Editing a minibinder against the flagellar protein FliJ

The target was FliJ from Bacillaceae, possibly just one domain of it.

Target sequence: MCLASKYFDQIEVMLKAIDGDIEKLCKKQAEYDRMINQYYHHLETTKFNACEGYYIAKNFQTELQKRRLVKGELSRLQTLKEALQSQAVNKSLHKAKSTVKKSKEKGRKWCKNFNFTFSDIEEEIMH

Starting binder sequence: MSLEERIEELEEKAERLEEMSEDELIELLGELLELYGAAFAAGDSRVAKRAKKQILRAMKQFVEDIKKEENN

Backbone model:
């Protein structure tokens, strides 16, 4: 695999990871929404002493804070995803992939009689 | 600032819960919980009861706001 193909693969992995993180954050926000509703209904319907009520409300506050953090991360990731998956970026990447593929085909034609490949000298160049 | 002055201030903020942003509601709930704890520790059952009432109103407003977000 040439260096350009390696980095194209890494871009693809990154895009999938962003989608995966968005999915995880959406699921977590839904979990927080359910917990928040449960805490409120518990306080609304159950008799409890002042100490019990305080801790239920503190737990409610904690889940709200976690939910707010998740919303912030989700918004930032969605902004990043929209930028990276724009039509202009996709068109540029597609053209770059096509150009790299043609360069690899030309390289195979001109270099087929060499007794070594880029992989054979890669460590000397890259570390 | 006294406990009475603190609950009066927070009750005034809570007059328009439905107009508050999520960040403002989170801050108000935190302030109410601090006041509730302080009033309870001081044995001020009147301020504690008033703070508890506003805590429940803020929690209800949060639940309502979350439902509105789900519909958008």
């Amino acid at each position: 695999m040439c260096l350009a193909s390696k980095y194209f693969d890494q871009i693809e992995v990154m895009l999938k990871a962003i989608d995966g993180d968005i999915e995880k954050l959406c699921k977590k926000q839904a979990e927080y929404d359910r917990m928040i509703n449960q805490y409120y209904h518990h306080l609304e319907t159950t008799k409890f002493n002042a100490c019990e009520g305080y801790y239920i409300a503190k737990n409610f506050q904690t889940e709200l804070q976690k939910r707010r953090l998740v919303k912030g991360e989700l918004s930032r990731l969605q902004t990043l995803k929209e930028a990276l998956q724009s039509q202009a970026v996709n068109k540029s990447l597609h053209k770059a992939k096509s150009t790299v593929k043609k360069s690899k085909e030309k390289g195979r034609k001109w270099c087929k009689n060499f007794n070594f490949t880029f992989s054979d000298i890669e460590e000397e160049i890259m570390h | 600032m006294s406990l009475e002055e603190r609950i009066e201030e927070l009750e005034e903020k809570a007059e328009r819960l439905e107009e508050m942003s999520e960040d403002e509601l989170i801050e108000l709930l935190g302030e109410l919980l601090e006041l509730y704890g302080a009033a309870f520790a001081a044995g001020d059952s009147r301020v504690a009861k008033r703070a508890k009432k506003q805590i429940l109103r803020a929690m209800k407003q949060f639940v309502e706001d979350i439902k509105k977000e789900e519909n958008n």

All structures here were predicted, and every binding outcome was computed from their interfaces rather than measured.

Step 1 tried E22Y+F62W on the starting design, the first parent. On the binder's second helix, E22 formed salt bridges with target R67 and K71, while F62, on its third helix, lay against target F60 and L64. Predicted binding was greatly reduced. No reliable bound structure emerged, though losing an acid beside basic residues and crowding a hydrophobic contact are both plausible causes.

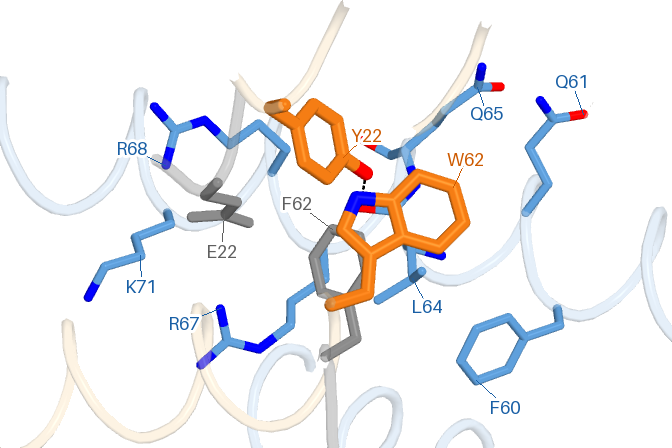
F62W and E22Y near target F60, L64, R67 and K71, with old side chains gray, new ones orange and target residues blue. Each close-up shows one of several predicted models, with close polar atoms joined by dashes; some don't hold up in repeat predictions, and the text doesn't count them.

Step 2 was E22K+L33F+M59L+E69N. Binder E22 and E69 both paired with target R67 and K71. L33 touched target Y54, A57, K58 and Q61, and M59 touched target Y40, L43, A57 and F60. The set was predicted to impair binding severely, leaving the binder's placement uncertain. Reversing one acid and neutralizing the other probably suited that positive patch poorly.

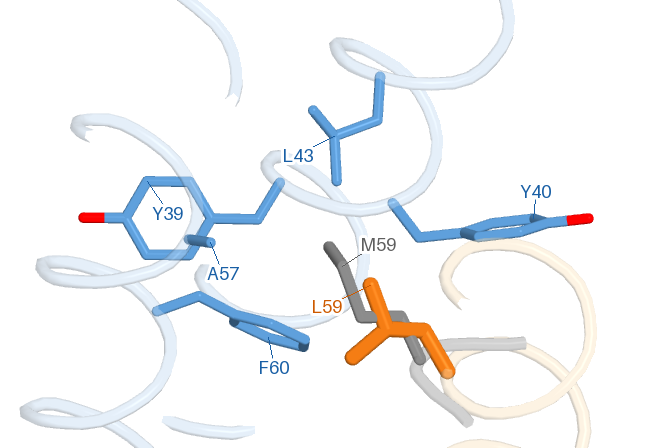
M59L with target Y40, L43, A57 and F60.

Step 3 made I66M+E70R on the third helix. I66 rested on target D33, I36 and R67, and E70 sat near the like-charged D33. Predicted binding was improved, and this became the parent. M66 kept the same partners, R70 made no lasting contact, and binder E22, I26 and F62 gained packing. Relief of charge repulsion is a reasonable explanation, although the edits were not separated.

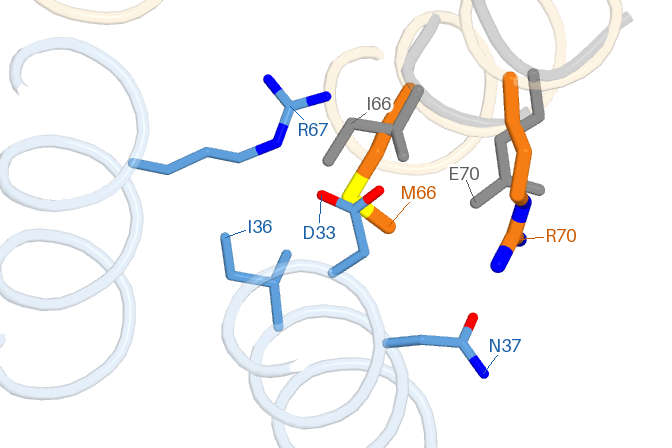
I66M and E70R with target D33, I36 and R67.

Step 4 combined D23E+I26L+L29E+M66R. D23 paired with target R68, I26 touched target L64 and R68, L29 covered target F60 and Q61, and M66 met target D33, I36 and R67. Predicted binding fell sharply, and no trustworthy complex was obtained. An acid against the F60 ring, or an arginine beside the target's own R67, could have been costly.

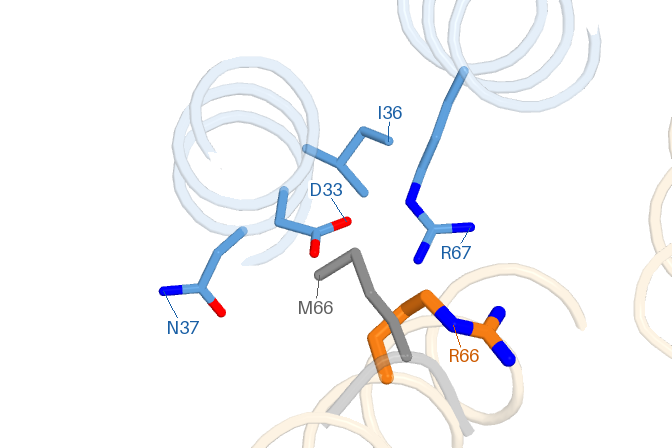
M66R with target D33, I36, N37 and R67.

Step 5 was I26V+I55T+M66V+K67R. I26 and M66 had the partners just described, while binder I55 and K67 only grazed target A57 and N37, respectively. Predicted binding was much reduced. The binder's new R67 hydrogen-bonded to target N37 and T55 stayed marginal, but V26 only brushed R68 and V66 kept just D33. Lost packing may have outweighed the added bond.

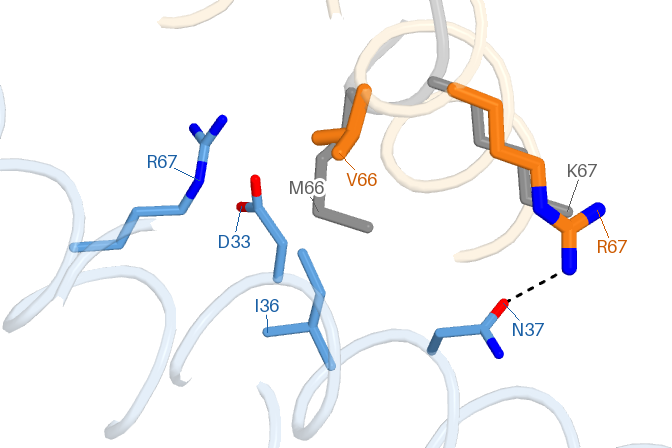
M66V and K67R with target D33, I36, N37 and R67.

Step 6 paired V63M+M66Q. V63 sat against target Y40 and F60, and M66 against target D33, I36 and R67. The pair was predicted to impair binding. M63 reached additionally to target I36 and N37, whereas Q66 hydrogen-bonded to D33 and left I36 and R67. Binder E22 also lost its packing on target K71. The longer side chain at 63 may have disturbed the fit.

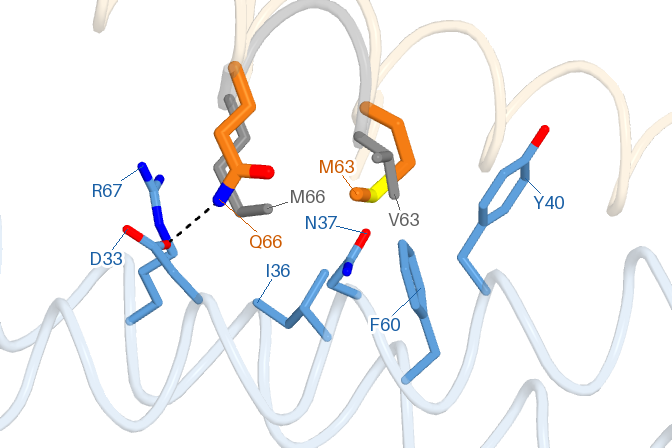
V63M and M66Q with target D33, I36, Y40, F60 and R67.

Step 7 tried E22I+F62W. E22 bridged to target R67 and K71, and F62 now touched target I36, F60 and L64. Predicted binding was strongly reduced. The binder shifted, I22 found no stable partner, and W62 lay on target D33 and I36. Binder D23 also lost its salt bridge to target R68. As in step 1, the missing acid and the larger ring could not be told apart as causes.

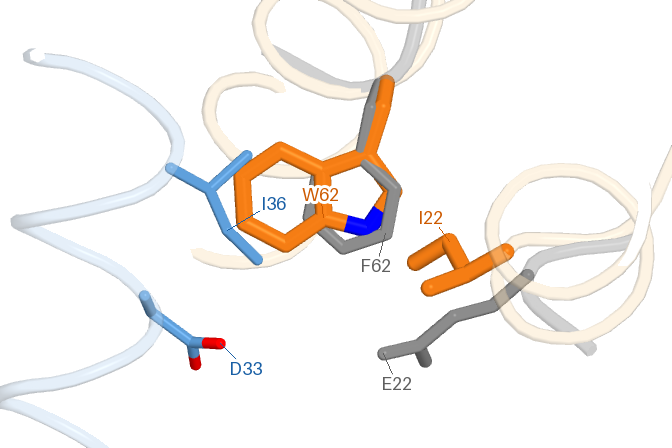
F62W and E22I with target D33 and I36, the old binder laid onto the new pose.

Step 8 made D23W+G30T+L33W+F62L. D23 paired with target R68, G30 skimmed target Q61, L33 sat among target Y54, A57, K58 and Q61, and F62 met target I36, F60 and L64. A large loss of binding was predicted, with no dependable structure to inspect. Adding so much bulk to the second helix while deleting a salt bridge may have prevented close approach.

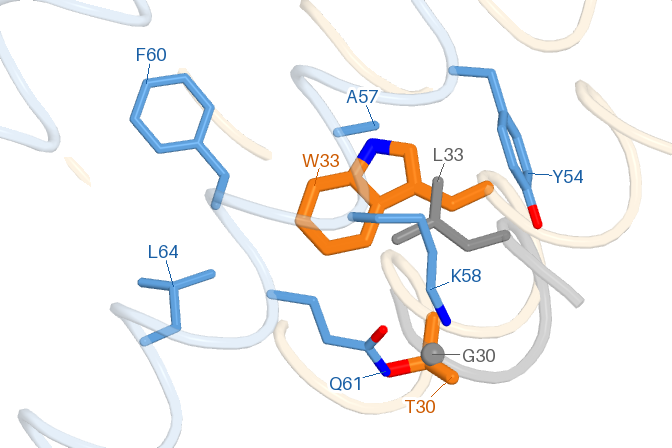
L33W and G30T with target Y54, A57, K58 and Q61.

Step 9 was I26Y+K60V. I26 lay on target L64 and R68, and binder K60 on target Y40. Predicted binding dropped steeply. V60 still touched Y40, while Y26 hydrogen-bonded to target Q65 and kept R68 but left L64. Binder E22, F62 and V63 each lost some packing, suggesting that the tyrosine fitted less snugly than isoleucine.

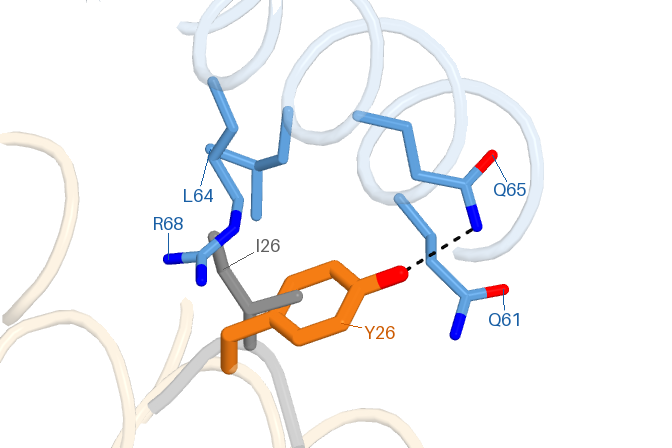
I26Y with target L64, Q65 and R68.

Step 10 combined E22D+V63F+K67R+E69Q. Both acids bridged to target R67 and K71, V63 touched target Y40 and F60, and binder K67 grazed target N37. The edits were predicted to impair binding greatly. In a displaced complex, D22 scarcely reached K71, binder Q69 and R67 had no settled contacts, and F63 lay on target I36, N37 and Y40. Keeping the charge at 22 had not kept its salt bridges, perhaps because aspartate is shorter.

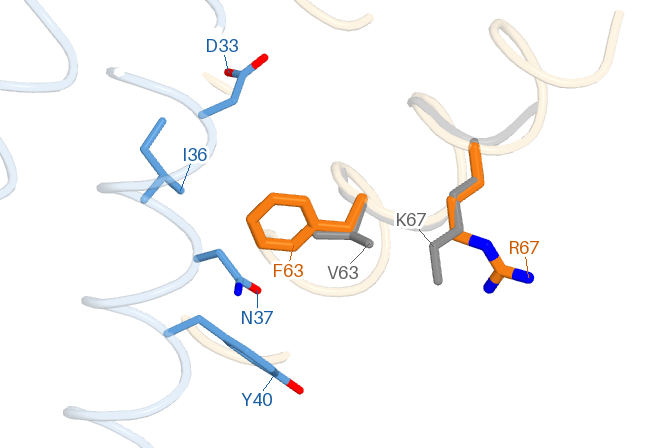
V63F and K67R with target I36, N37 and Y40, the old binder laid onto the new pose.

Step 11 tried L29S+Y36F+F62V+M66F. L29 covered target F60 and Q61, and Y36 touched target Y54 and hydrogen-bonded to the backbone of A50. F62 and M66 flanked target I36. Predicted binding was reduced. S29 made only glancing contacts, and F36 packed on A50 and Y54 without the hydroxyl needed for that bond. V62 retained F60 and L64, and F66 traded D33 for L64. The lost leucine packing and hydrogen bond were plausible costs.

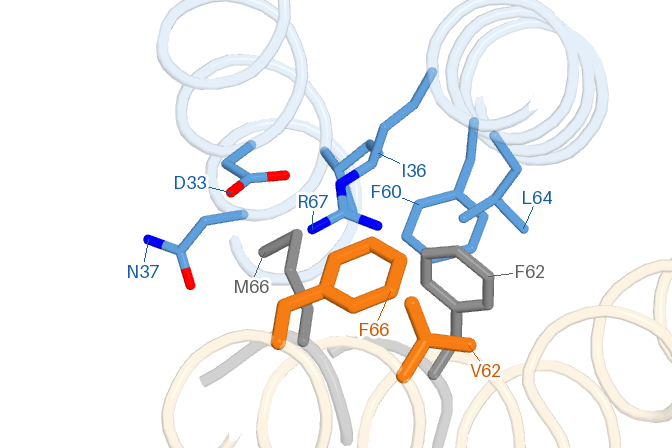
M66F and F62V with target I36, F60, L64 and R67.

Step 12 was L25K+F40I+F62I+M66I. L25 had no regular target partner, F40 touched target A50, F62 met target I36, F60 and L64, and M66 met target D33, I36 and R67. This set was predicted to improve binding and became the new parent. K25 stayed off the target, I40 and I66 kept their predecessors' partners, and I62 kept F60 and L64. Compact aliphatic side chains may have fitted better, but the contacts did not explain the gain.

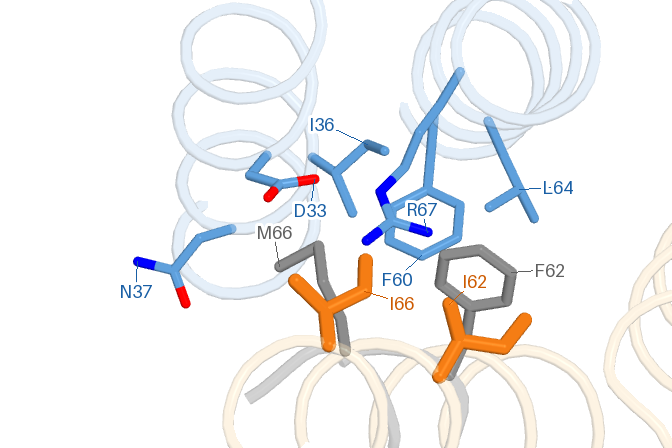
M66I and F62I with target D33, I36, F60, L64 and R67.

Step 13 paired M59L+I66S. M59 spanned target Y40, L43 and F60, and I66 rested on target D33, I36 and R67. Predicted binding was greatly reduced. S66 hydrogen-bonded to D33 and R67, but L59 touched only F60, and binder L29, I62 and V63 all lost that ring. Branched leucine may have lacked methionine's reach and flexibility, unsettling the hydrophobic center.

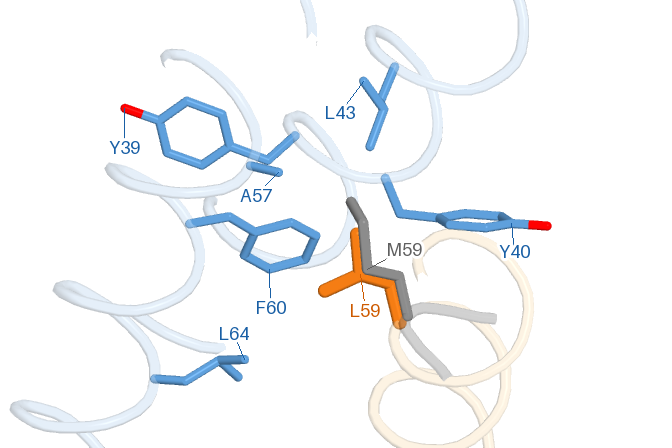
M59L with target Y40, L43 and F60.

Step 14 made L33M+L56M. L33 touched target Y54, A57 and Q61, and L56, on the third helix, touched target L43. Predicted binding was essentially unchanged, so the parent stayed. M33 added target K58, and M56 added target Y40 and E44. Both sites appeared to accommodate a flexible hydrophobic side chain without profiting from its extra reach.

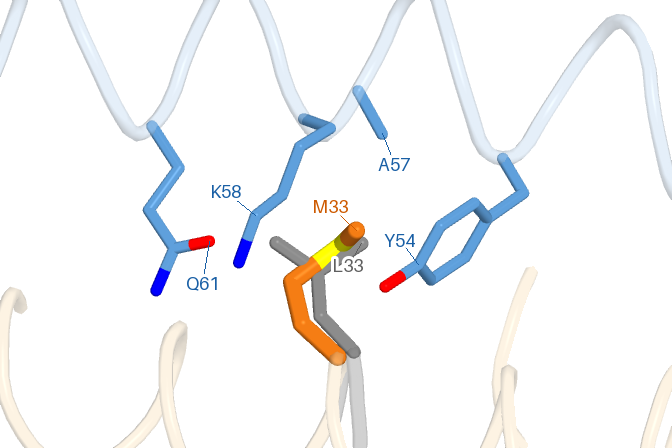
L33M with target Y54, A57, K58 and Q61.

Step 15 tried L33Y+K52E. L33 again lay on target Y54, A57 and Q61, while K52 just brushed F48 in a target loop. A large reduction in binding was predicted. Y33 hydrogen-bonded to the A57 backbone but left Y54, and E52 settled against F48. Binder Y36 and I40 both lost target A50, so the rigid ring may have pried that end of the helix away.

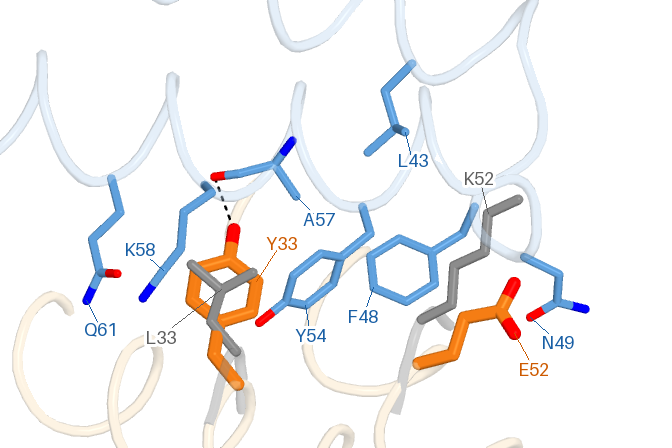
L33Y and K52E with target F48, Y54, A57 and Q61.

Step 16 was I26W+L29I+L33F+E69K. The first three lined the second helix, touching the target from Y54 through F60 to R68, and E69 paired with target R67 and K71. Predicted binding was sharply reduced. The binder slid, placing W26 on target A57, F60 and Q61 and F33 on target G53, Y54 and A57. I29 lost contact, K69 hardly met K71, and binder E22 switched to target R68. Added bulk and the reversed charge probably both contributed.

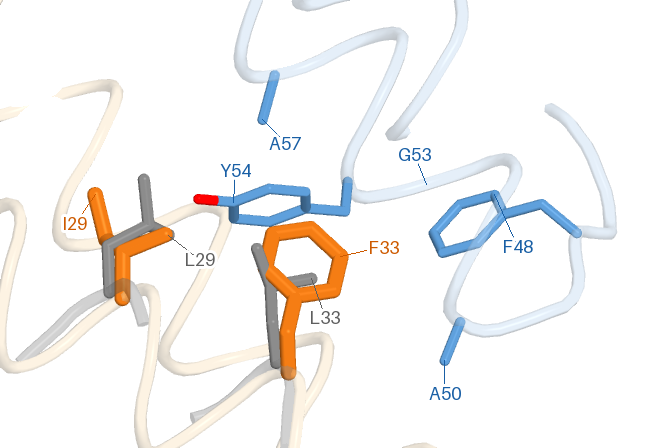
L33F and L29I with target G53, Y54 and A57, the old binder laid onto the new pose.

Step 17 paired Y36I+I66F. Y36 packed on target A50 and Y54 and hydrogen-bonded to the A50 backbone, and I66 touched target D33, I36 and R67. These edits were predicted to impair binding. The binder's new I36 kept only Y54, and F66 again exchanged D33 for L64. As in step 11, the missing hydroxyl was a suspect, but both designs also carried F66.

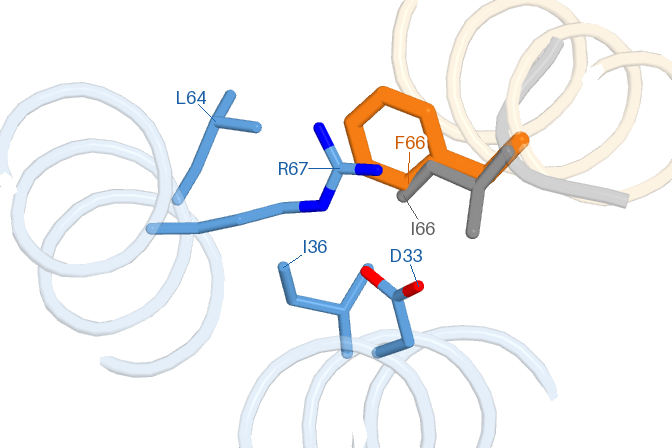
I66F with target D33, I36, L64 and R67.

Step 18 combined G30T+M59H+V63T+E69D. G30 skimmed target Q61, M59 and V63 shared target Y40 and F60, and E69 bridged to target R67 and K71. Predicted binding was far weaker. The binder moved, with T30 on target Y54 and A57, H59 hydrogen-bonded to the backbone of target I36, and T63 touching only that residue. D69 held just K71, and binder E22 lost both original salt bridges. Polar groups likely suited the aromatic center poorly.

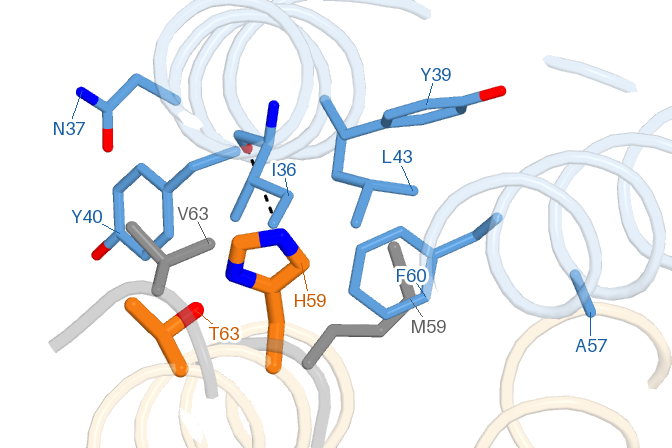
M59H and V63T with target I36, Y40, L43 and F60.

Step 19 made K60E+I66S. Binder K60 lay along target Y40, and I66 touched target D33, I36 and R67. Predicted binding was about the same, and the parent was kept. E60 still packed on Y40, while S66 only grazed its neighbors. Serine was thus tolerated here, which pointed to M59L as the likelier problem in step 13, unless K60E was compensating.

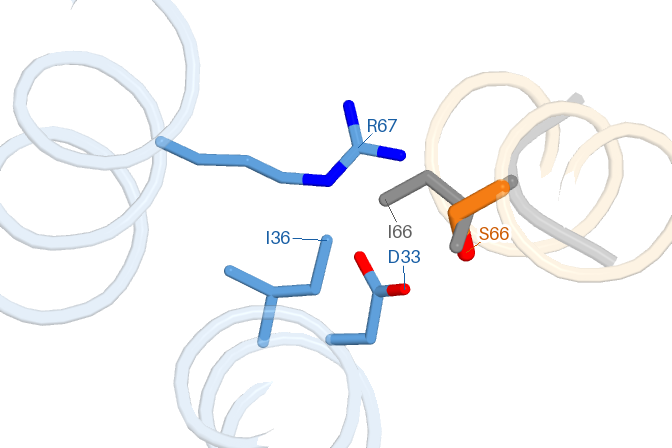
I66S with target D33, I36 and R67.

The best design overall came from step 12. It differed from the start by L25K+F40I+F62I+E70R, position 66 having returned to isoleucine. Its modelled interface was confident and its predicted binding greatly improved over the start.

Final binder sequence: MSLEERIEELEEKAERLEEMSEDEKIELLGELLELYGAAIAAGDSRVAKRAKKQILRAMKQIVEDIKKERNN

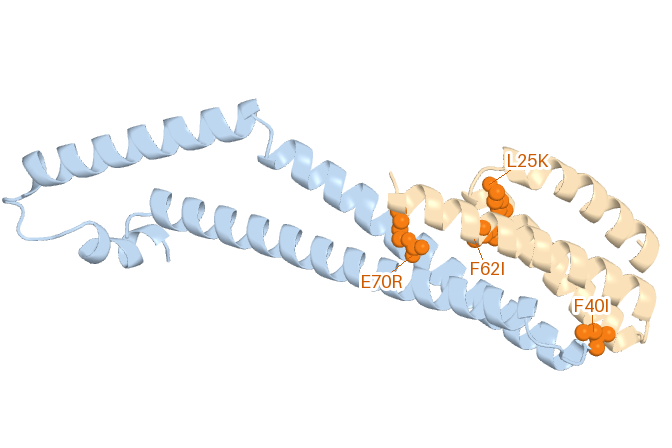
The whole final complex, with the target pale blue, the binder pale orange and side chains differing from the start as orange spheres.

For this target, the predictions favored a close-fitting hydrophobic center with polar anchors at either end, though edits always came in groups and individual preferences remain inferences. Around target Y40, L43, F60 and L64, they favored binder I26, L29, M59, I62 and V63, with methionine's reach at 59 looking especially useful. Leucine or methionine served at binder 33 and 56. At one end, binder Y36 offered a hydrogen bond to the backbone of target A50. At the other, binder E22 and E69 paired with target R67 and K71, and D23 with target R68.

Binder 60 and 66 looked more forgiving, and removing the acid at 70, beside target D33, accompanied a gain. The predictions argued against aromatic rings at binder 26, 33 and 63, tryptophan at 62, polar replacements at 29, 59 and 63, and shortening or removing the glutamates at 22 and 69. New hydrogen bonds repeatedly failed to make up for disturbed packing.